The binder covers a mixed surface on a DUF6593 domain-containing protein from Exidia glandulosa HHB12029. Helices and strands supply a largely hydrophobic patch, and the loops around it carry many charged side chains. The binder is a nanobody of 125 residues, numbered sequentially along the chain rather than by an antibody scheme. Every structure and outcome here is a computed prediction, with no measured affinity behind it.

Target sequence: MELAFTGCGPLNAVVASKNDEISYSIRTAYSLSKMSTTISHTRDGGRVALIEWPAFGPNLLTLGEERVSPSSSSTSSSSSIRVGTYLKRETWYSNSRSFEYDGTLYTWVDVPFKSLRLVADGEKVPIAVLTECPFKKTRLSISTEGLVSVNSDTILVTALIMLHKRRQRRKKRHAASGGGP

Starting nanobody: QVQLVESGGGVVQTGDSLMLSCTVSGHIPSNHLVGWFRQTPRKQREFVAAINWYENVAIYGNSVKGRFTVSRDNAKNMVYLRMNSLKPEDTAVYFCAVIRQVLFKPPSPENADYWGQGTQVTVSS

Backbone model:
């Protein structure tokens, strides 16, 4: 399955399959102290995740919408947790990050000048590939094995986090060279 | 409201195949799956298989991978569970459910917002 990003950038886009079987809306609100990115299903606006990118401090992830519970007498709200709790660095010197899903470790392999690749522990073939190309839409490709192993929401949210972190590193390099935007 | 009605349970022999059906009434949110859990008398409900109503993407529990197939027919508002190579340990009450997806976690009973009544499957030795 291939998802194409359509919009002004990966944090303000519609991400959809060719026949719109999968479609996400990604919208970012800006303030002086942070950006807030909401990822939703396009079909009914159901929120998948909220990601907060503060100017100072850790990035925060709030999962989905509040769970419907018939036994609850009070409103429960989702709490924010550090992105690093769900998507951990492989090593201190690597930009690669890992998450656990159903007892299996998955790693987004982040090697400079290469597409981002999601690989299950002990496997060589990626289950997902996120590709940026000049003058082409960003694409997220998910293999048949990937689709049955990890839900697409988790693959997309982790892919976006990896892509944004990669782009932030590019920005920091430009600012350090004296060419501030 | 969502309503779920299972059918197709029964008594079969080891190695047989059986197909369960679930009739789905109402709106299924995009962040939900429709699928199956099973329960034996002394155990918690175990995830079996589920499918995204809109994406036609299936997820399977480890104990049933390669033997069971979940599918959907949106024109008929149906979800199916085809069970092949049945074993005595597959004996359980099977429940259709509407399951809220949670990032980083597989489907679990605490995230099921709606349940069917259940249908008994018994696999004889």

In the starting model, CDR3 sets Leu103 and Phe104 against the hydrophobic patch, while its Arg100 lies near the like charge of target Arg67. Ser30 in CDR1 meets target His41 and Asp44, and CDR2 reaches target Ile22, Arg43 and Asn151. Each trial alters the parent sequence, meaning the best design so far, and is judged against it. All swaps are in the binder.

The first trial is Phe104Leu, and predicted binding is reduced. In the parent, this CDR3 ring rests among target Leu61, Tyr86, Phe99, Thr154 and Thr158, and its backbone hydrogen-bonds to Thr154. With leucine, the binder cannot be placed reliably. Leucine is hydrophobic too, so the site probably needs the size or flat aromatic face of phenylalanine. The swap is dropped.

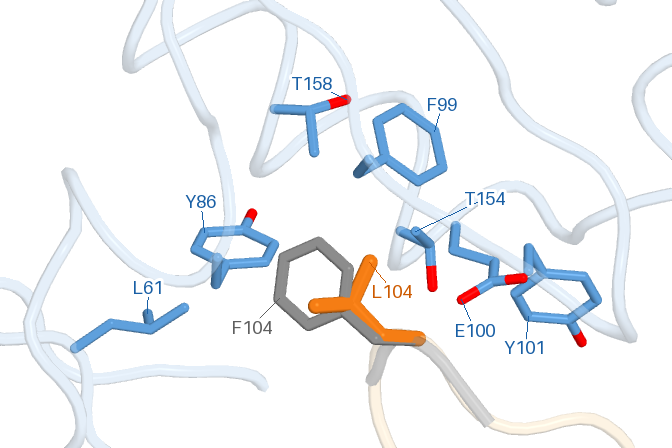
Phe104Leu beside target Leu61, Tyr86, Phe99 and Thr154, with the old side chain gray, the new one orange and target residues blue. The close-ups each come from a single predicted structure, whose polar contacts are dashed; some don't hold up in repeat predictions, and the text doesn't count them.

Val57Gly, in CDR2, is inferior by the score and is set aside. The valine has no consistent contact with the target, yet the variant's binding mode is uncertain. Lost contacts do not explain this, though glycine may loosen a loop that the branched valine helps to shape.

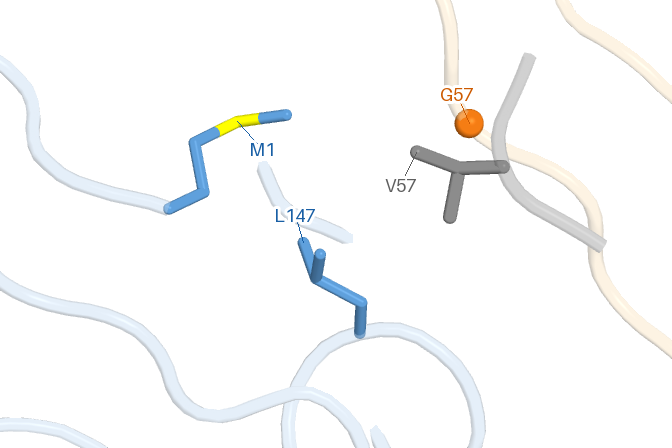
Val57Gly with target Met1 and Leu147.

The next trial combines Tyr54Ile, Ala58Val and Phe104Arg, and the predicted effect is negative. In the parent's CDR2, Tyr54 leans on target Arg43 and Ala58 grazes target Leu147 and Val148. The variant has no dependable placement and is discarded. Putting a charge into the hydrophobic site of Phe104 is a plausible cause, but the swaps cannot be separated.

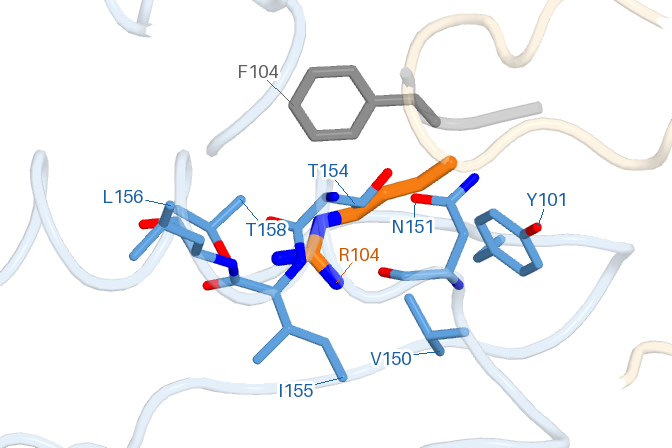
Phe104Arg laid onto the parent's pose, near target Tyr101, Asn151, Thr154 and Thr158.

With Pro106Glu, the modelled interaction gets weaker. This CDR3 proline lies against target Asp102, and the model loses a clear docking position once it is replaced. Glutamate would bring a negative charge up to another and free a backbone that proline restrains. Either could account for the result, and proline stays.

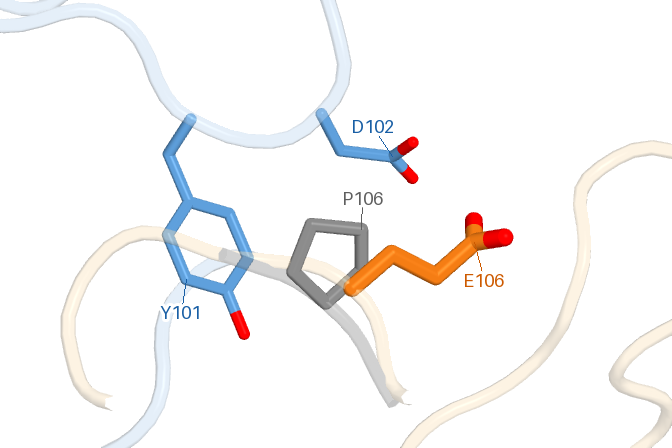
Pro106Glu laid onto the parent's pose, beside target Tyr101 and Asp102.

Asn31Asp is predicted to destabilize the complex. Asn31, in CDR1, only brushes target His41, Arg47 and Glu65, and the aspartate variant's position is unresolved. The two side chains are nearly the same shape, so the likely trouble is the added charge or the loss of the amide as a hydrogen-bond donor. The parent keeps asparagine.

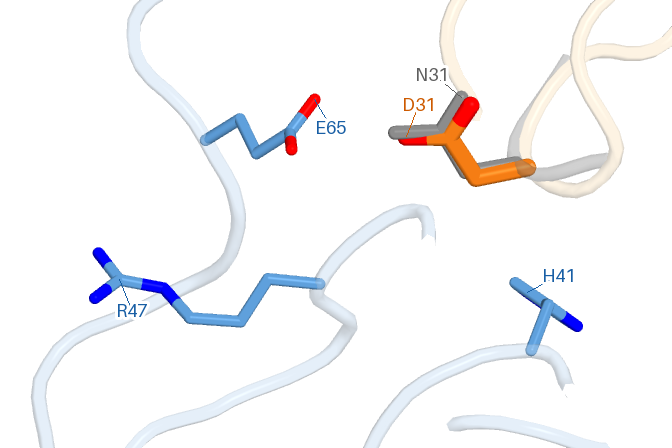
Asn31Asp laid onto the parent's pose, with target His41, Arg47 and Glu65.

Tyr54Leu comes next and is superior by the score. The tyrosine rests on target Arg43, whereas leucine makes only glancing contact with Arg43 and Glu21. Elsewhere, the backbone hydrogen bond from binder Glu110 to target Arg67 disappears. The contacts do not explain the gain, although the ring is evidently dispensable. Leu54 enters the parent sequence.

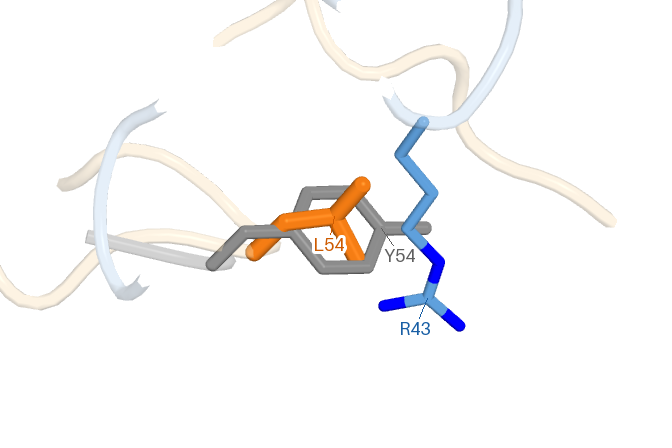
Tyr54Leu next to target Arg43.

For Glu110Leu, predicted binding is sharply reduced. Glu110, in CDR3, has no stable target contact in this parent, yet the leucine variant cannot be docked with confidence. No lost contact accounts for so large a drop, and the swap is not adopted here.

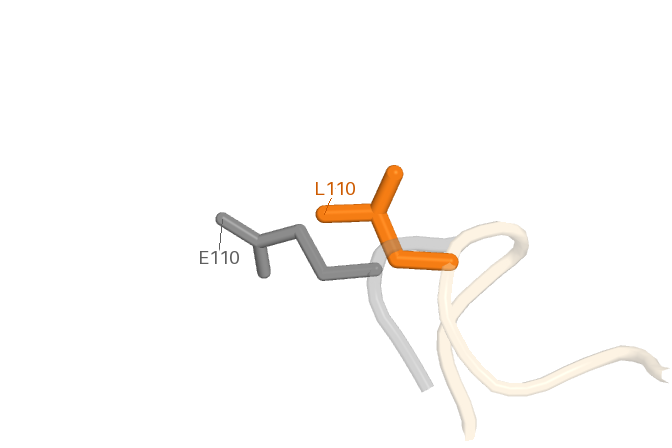
Glu110Leu, with no target residue close enough to be drawn.

Asp113Trp leaves predicted binding essentially unchanged. The CDR3 aspartate makes no regular contact, while tryptophan reaches target Arg67 and Pro70, and binder Leu54 gains a backbone hydrogen bond to target Arg43. An indole ring suits the flat surfaces of arginine and proline, but the added contact brings no clear benefit in this parent, which keeps Asp113.

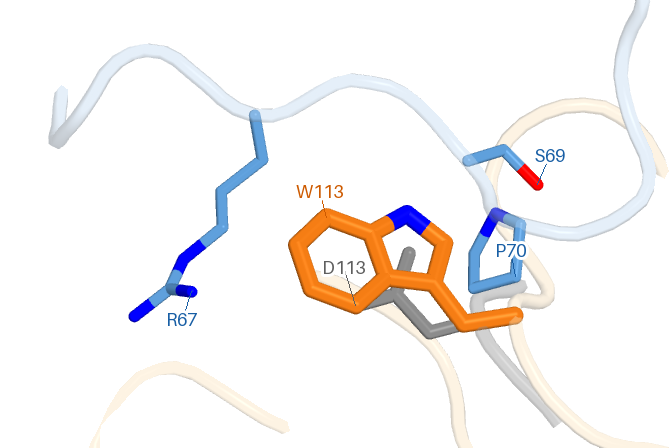
Asp113Trp with target Arg67, Ser69 and Pro70.

After Glu55Lys, the modelled interaction gets much weaker. Glu55, in CDR2, sits against target Ile22, and reversing its charge leaves the binder without a well-defined position. Lysine offers that nonpolar neighbour another charged group, which is probably a poor match, though the contacts do not show why it fares so much worse than glutamate. It is rejected.

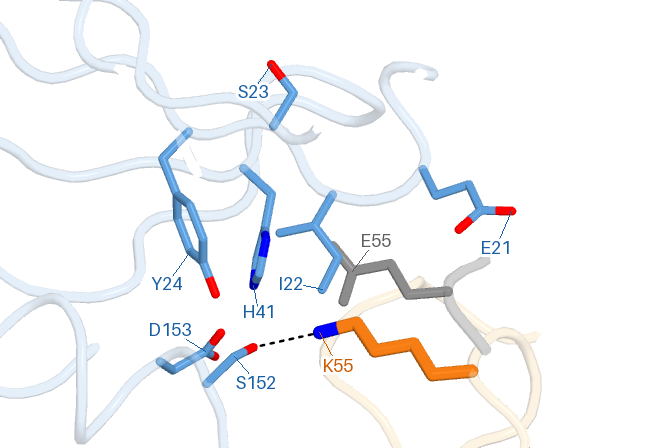
Glu55Lys among target Glu21, Ile22, His41 and Asp153.

Leu54Gln, Ile59Leu and Pro106Val together have a strongly negative predicted effect. In the parent, Leu54 skims target Glu21 and Arg43, Ile59 meets target Asn151, and Pro106 lies against target Tyr101 and Asp102. No trustworthy arrangement emerges for the variant. Losing the proline's rigidity may contribute, but no single swap can be blamed, and none is kept.

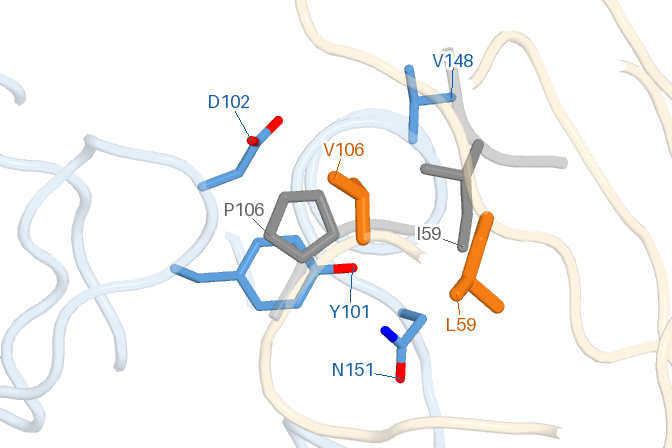
Ile59Leu and Pro106Val with target Tyr101, Asp102, Val148 and Asn151.

The combination of Leu54Phe, Phe104His and Pro107Val is far inferior by the score. Leu54 and Pro107 make only light contact in the parent, the latter with target Tyr101, while Phe104 fills the hydrophobic site. The variant's placement is doubtful. Histidine keeps a ring but is smaller and more polar, which makes it a reasonable suspect without isolating it. The parent stands.

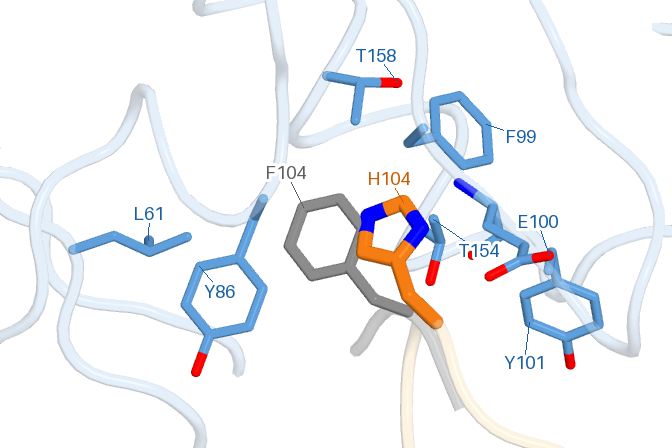
Phe104His laid onto the parent's pose, among target Leu61, Tyr86, Phe99 and Thr154.

Ser30Arg reduces predicted binding. The serine nestles against target His41 and hydrogen-bonds to target Asp44 through both side chain and backbone. Arginine might seem a natural partner for aspartate, but the variant finds no convincing fit. A short hydroxyl probably suits this close approach better than a long, charged side chain, and serine is retained.

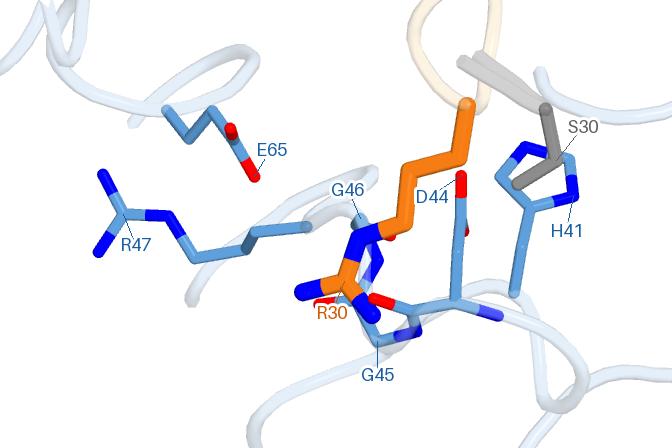
Ser30Arg laid onto the parent's pose, near target His41, Asp44, Arg47 and Glu65.

Glu55Ile is predicted to stabilize the complex greatly. Where glutamate touches only target Ile22, isoleucine contacts Met1, Glu21 and Ile22. Binder Asn31 now rests on target His41 and hydrogen-bonds to Asp153, and binder Val57 gains contact with target Val148. The contacts of Ile59 with target Asn151 and of Pro106 with target Tyr101 are lost.

Isoleucine probably helps by covering nonpolar surface and removing a negative charge near target Glu21. Since lysine does badly here, hydrophobic character looks more important than the sign of the charge. Ile55 is carried forward.

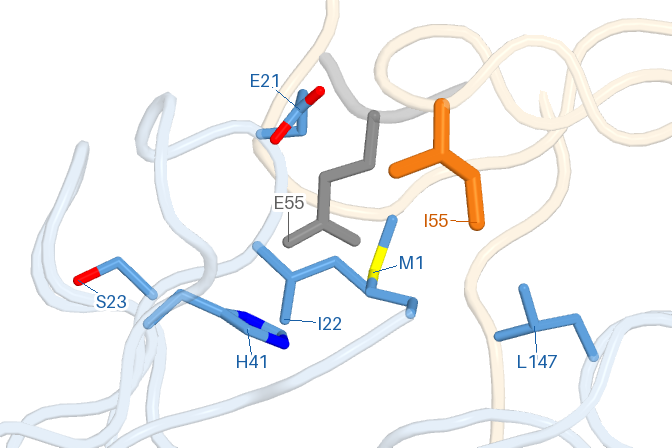
Glu55Ile with target Met1, Glu21, Ile22 and His41.

Glu110Leu is tried again on the new parent, and predicted binding is about the same. Glutamate has no steady partner, leucine just reaches target Arg67, and binder Asn31 loses its hydrogen bond to target Asp153. The swap is not taken up. Its earlier penalty has vanished, perhaps because an interface that includes Ile55 tolerates more change elsewhere.

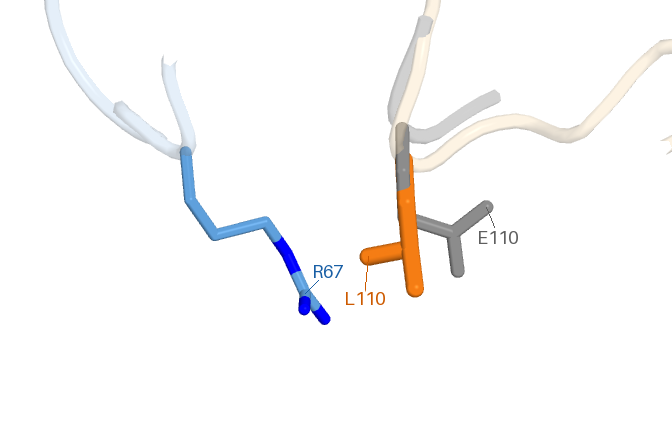
Glu110Leu beside target Arg67.

With Val57Ala, Lys105Gly and Pro106Arg, the modelled interaction becomes much weaker. In the parent, Val57 contacts target Leu147 and Val148, the Lys105 backbone hydrogen-bonds to target Tyr101, and Pro106 meets target Asp102. The variant cannot be positioned with any certainty. Alanine offers less hydrophobic surface, and the other swaps probably make CDR3 more flexible, but their shares are unknown. All are dropped.

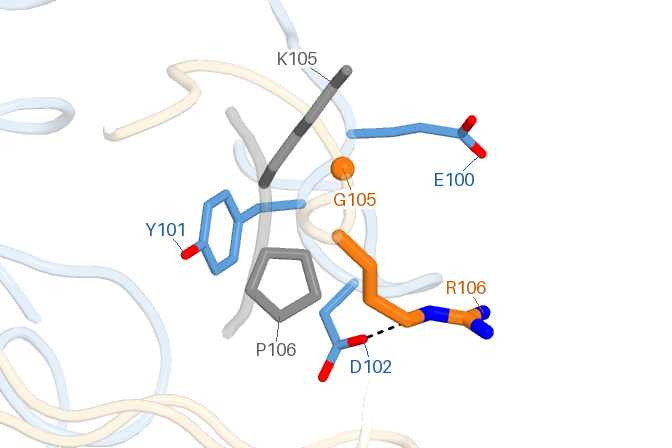
Pro106Arg and Lys105Gly with target Glu100, Tyr101 and Asp102.

The predicted effect of Leu103Tyr is strongly negative. The leucine is tucked among target Val48, Leu63, Asp153, Thr154 and Val157, and tyrosine yields no reliable model of the complex. This mostly nonpolar space between strands and helix probably cannot take a longer, rigid ring tipped with a hydroxyl. Leucine remains.

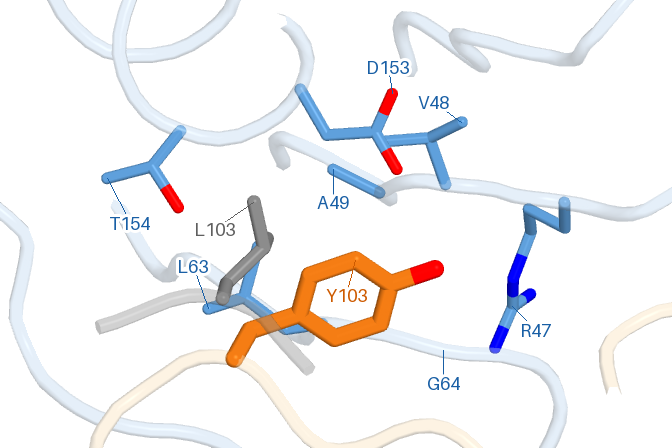
Leu103Tyr among target Val48, Leu63, Asp153 and Thr154.

Leu54Ser, Glu110Leu and Asp113Trp are applied together, and predicted binding is improved. Position 54 trades its contact with target Arg43 for a light touch on Glu21. Positions 110 and 113 have no steady contacts in the parent, but Leu110 now lies on target Ser69 and Pro70, while Trp113 meets Glu66, Arg67 and Thr75 and forms a backbone hydrogen bond to Arg67. Binder Arg100 gains a hydrogen bond to the backbone of target Arg47, and binder Lys105 forms a salt bridge with target Glu66. Binder Leu103 loses touch with target Val48.

Leucine and tryptophan may cooperate in covering this target loop, since neither helps alone in earlier parents. Ser54 is never tested separately, however, so the credit belongs to the set, which becomes part of the parent sequence.

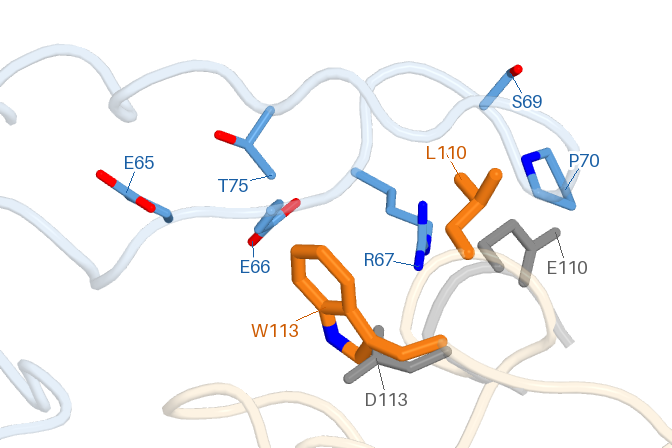
Asp113Trp and Glu110Leu with target Glu66, Arg67, Ser69, Pro70 and Thr75.

Leu103Pro is predicted to destabilize the complex severely. Leucine contacts target Leu63, Asp153, Thr154 and Val157, whereas proline touches only Val48 and Asp153. The short ring apparently leaves the hydrophobic space underfilled and may also distort the backbone next to Phe104. The swap is discarded.

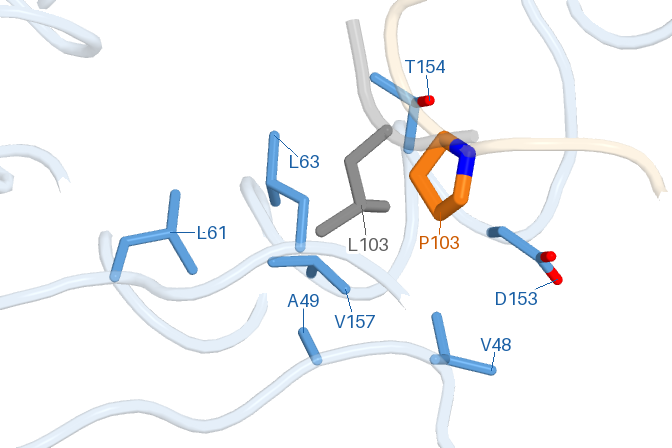
Leu103Pro among target Val48, Leu63, Asp153, Thr154 and Val157.

The best design overall carries Tyr54Ser, Glu55Ile, Glu110Leu and Asp113Trp. It is far superior to the start by the score, and its interface is predicted with confidence.

Final nanobody: QVQLVESGGGVVQTGDSLMLSCTVSGHIPSNHLVGWFRQTPRKQREFVAAINWSINVAIYGNSVKGRFTVSRDNAKNMVYLRMNSLKPEDTAVYFCAVIRQVLFKPPSPLNAWYWGQGTQVTVSS

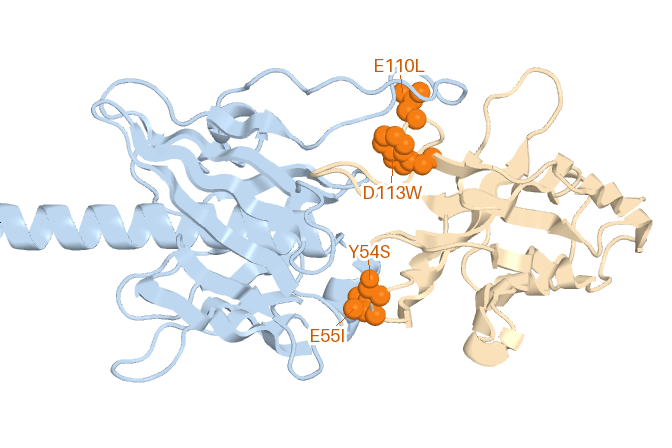
The whole final complex, with the target pale blue, the binder pale orange and the side chains that differ from the start as orange spheres.

The predictions favor a hydrophobic CDR3 anchor of closely matched shape: leucine at binder position 103 against target Leu63 and Val157, and phenylalanine at 104 against target Leu61, Tyr86 and Phe99. They also favor proline at 106 beside target Asp102. In CDR2, the clearest single gain comes from a branched hydrophobic side chain at 55 against target Ile22, with Val57 covering target Leu147 and Val148. CDR1 does best with small, neutral hydrogen-bonding residues, Ser30 for target Asp44 and Asn31 for target Ser152 and Asp153. Leu110 and Trp113 extend the interface over target Glu66 to Pro70, alongside the Lys105 salt bridge, but are favored only as a set with Ser54.

The models argue against resizing the anchor side chains, putting glycine at 57, or placing arginine at 30, aspartate at 31, lysine at 55 or glutamate at 106. Although the target's loops are rich in charge, every trial that introduces a charged side chain lowers predicted binding.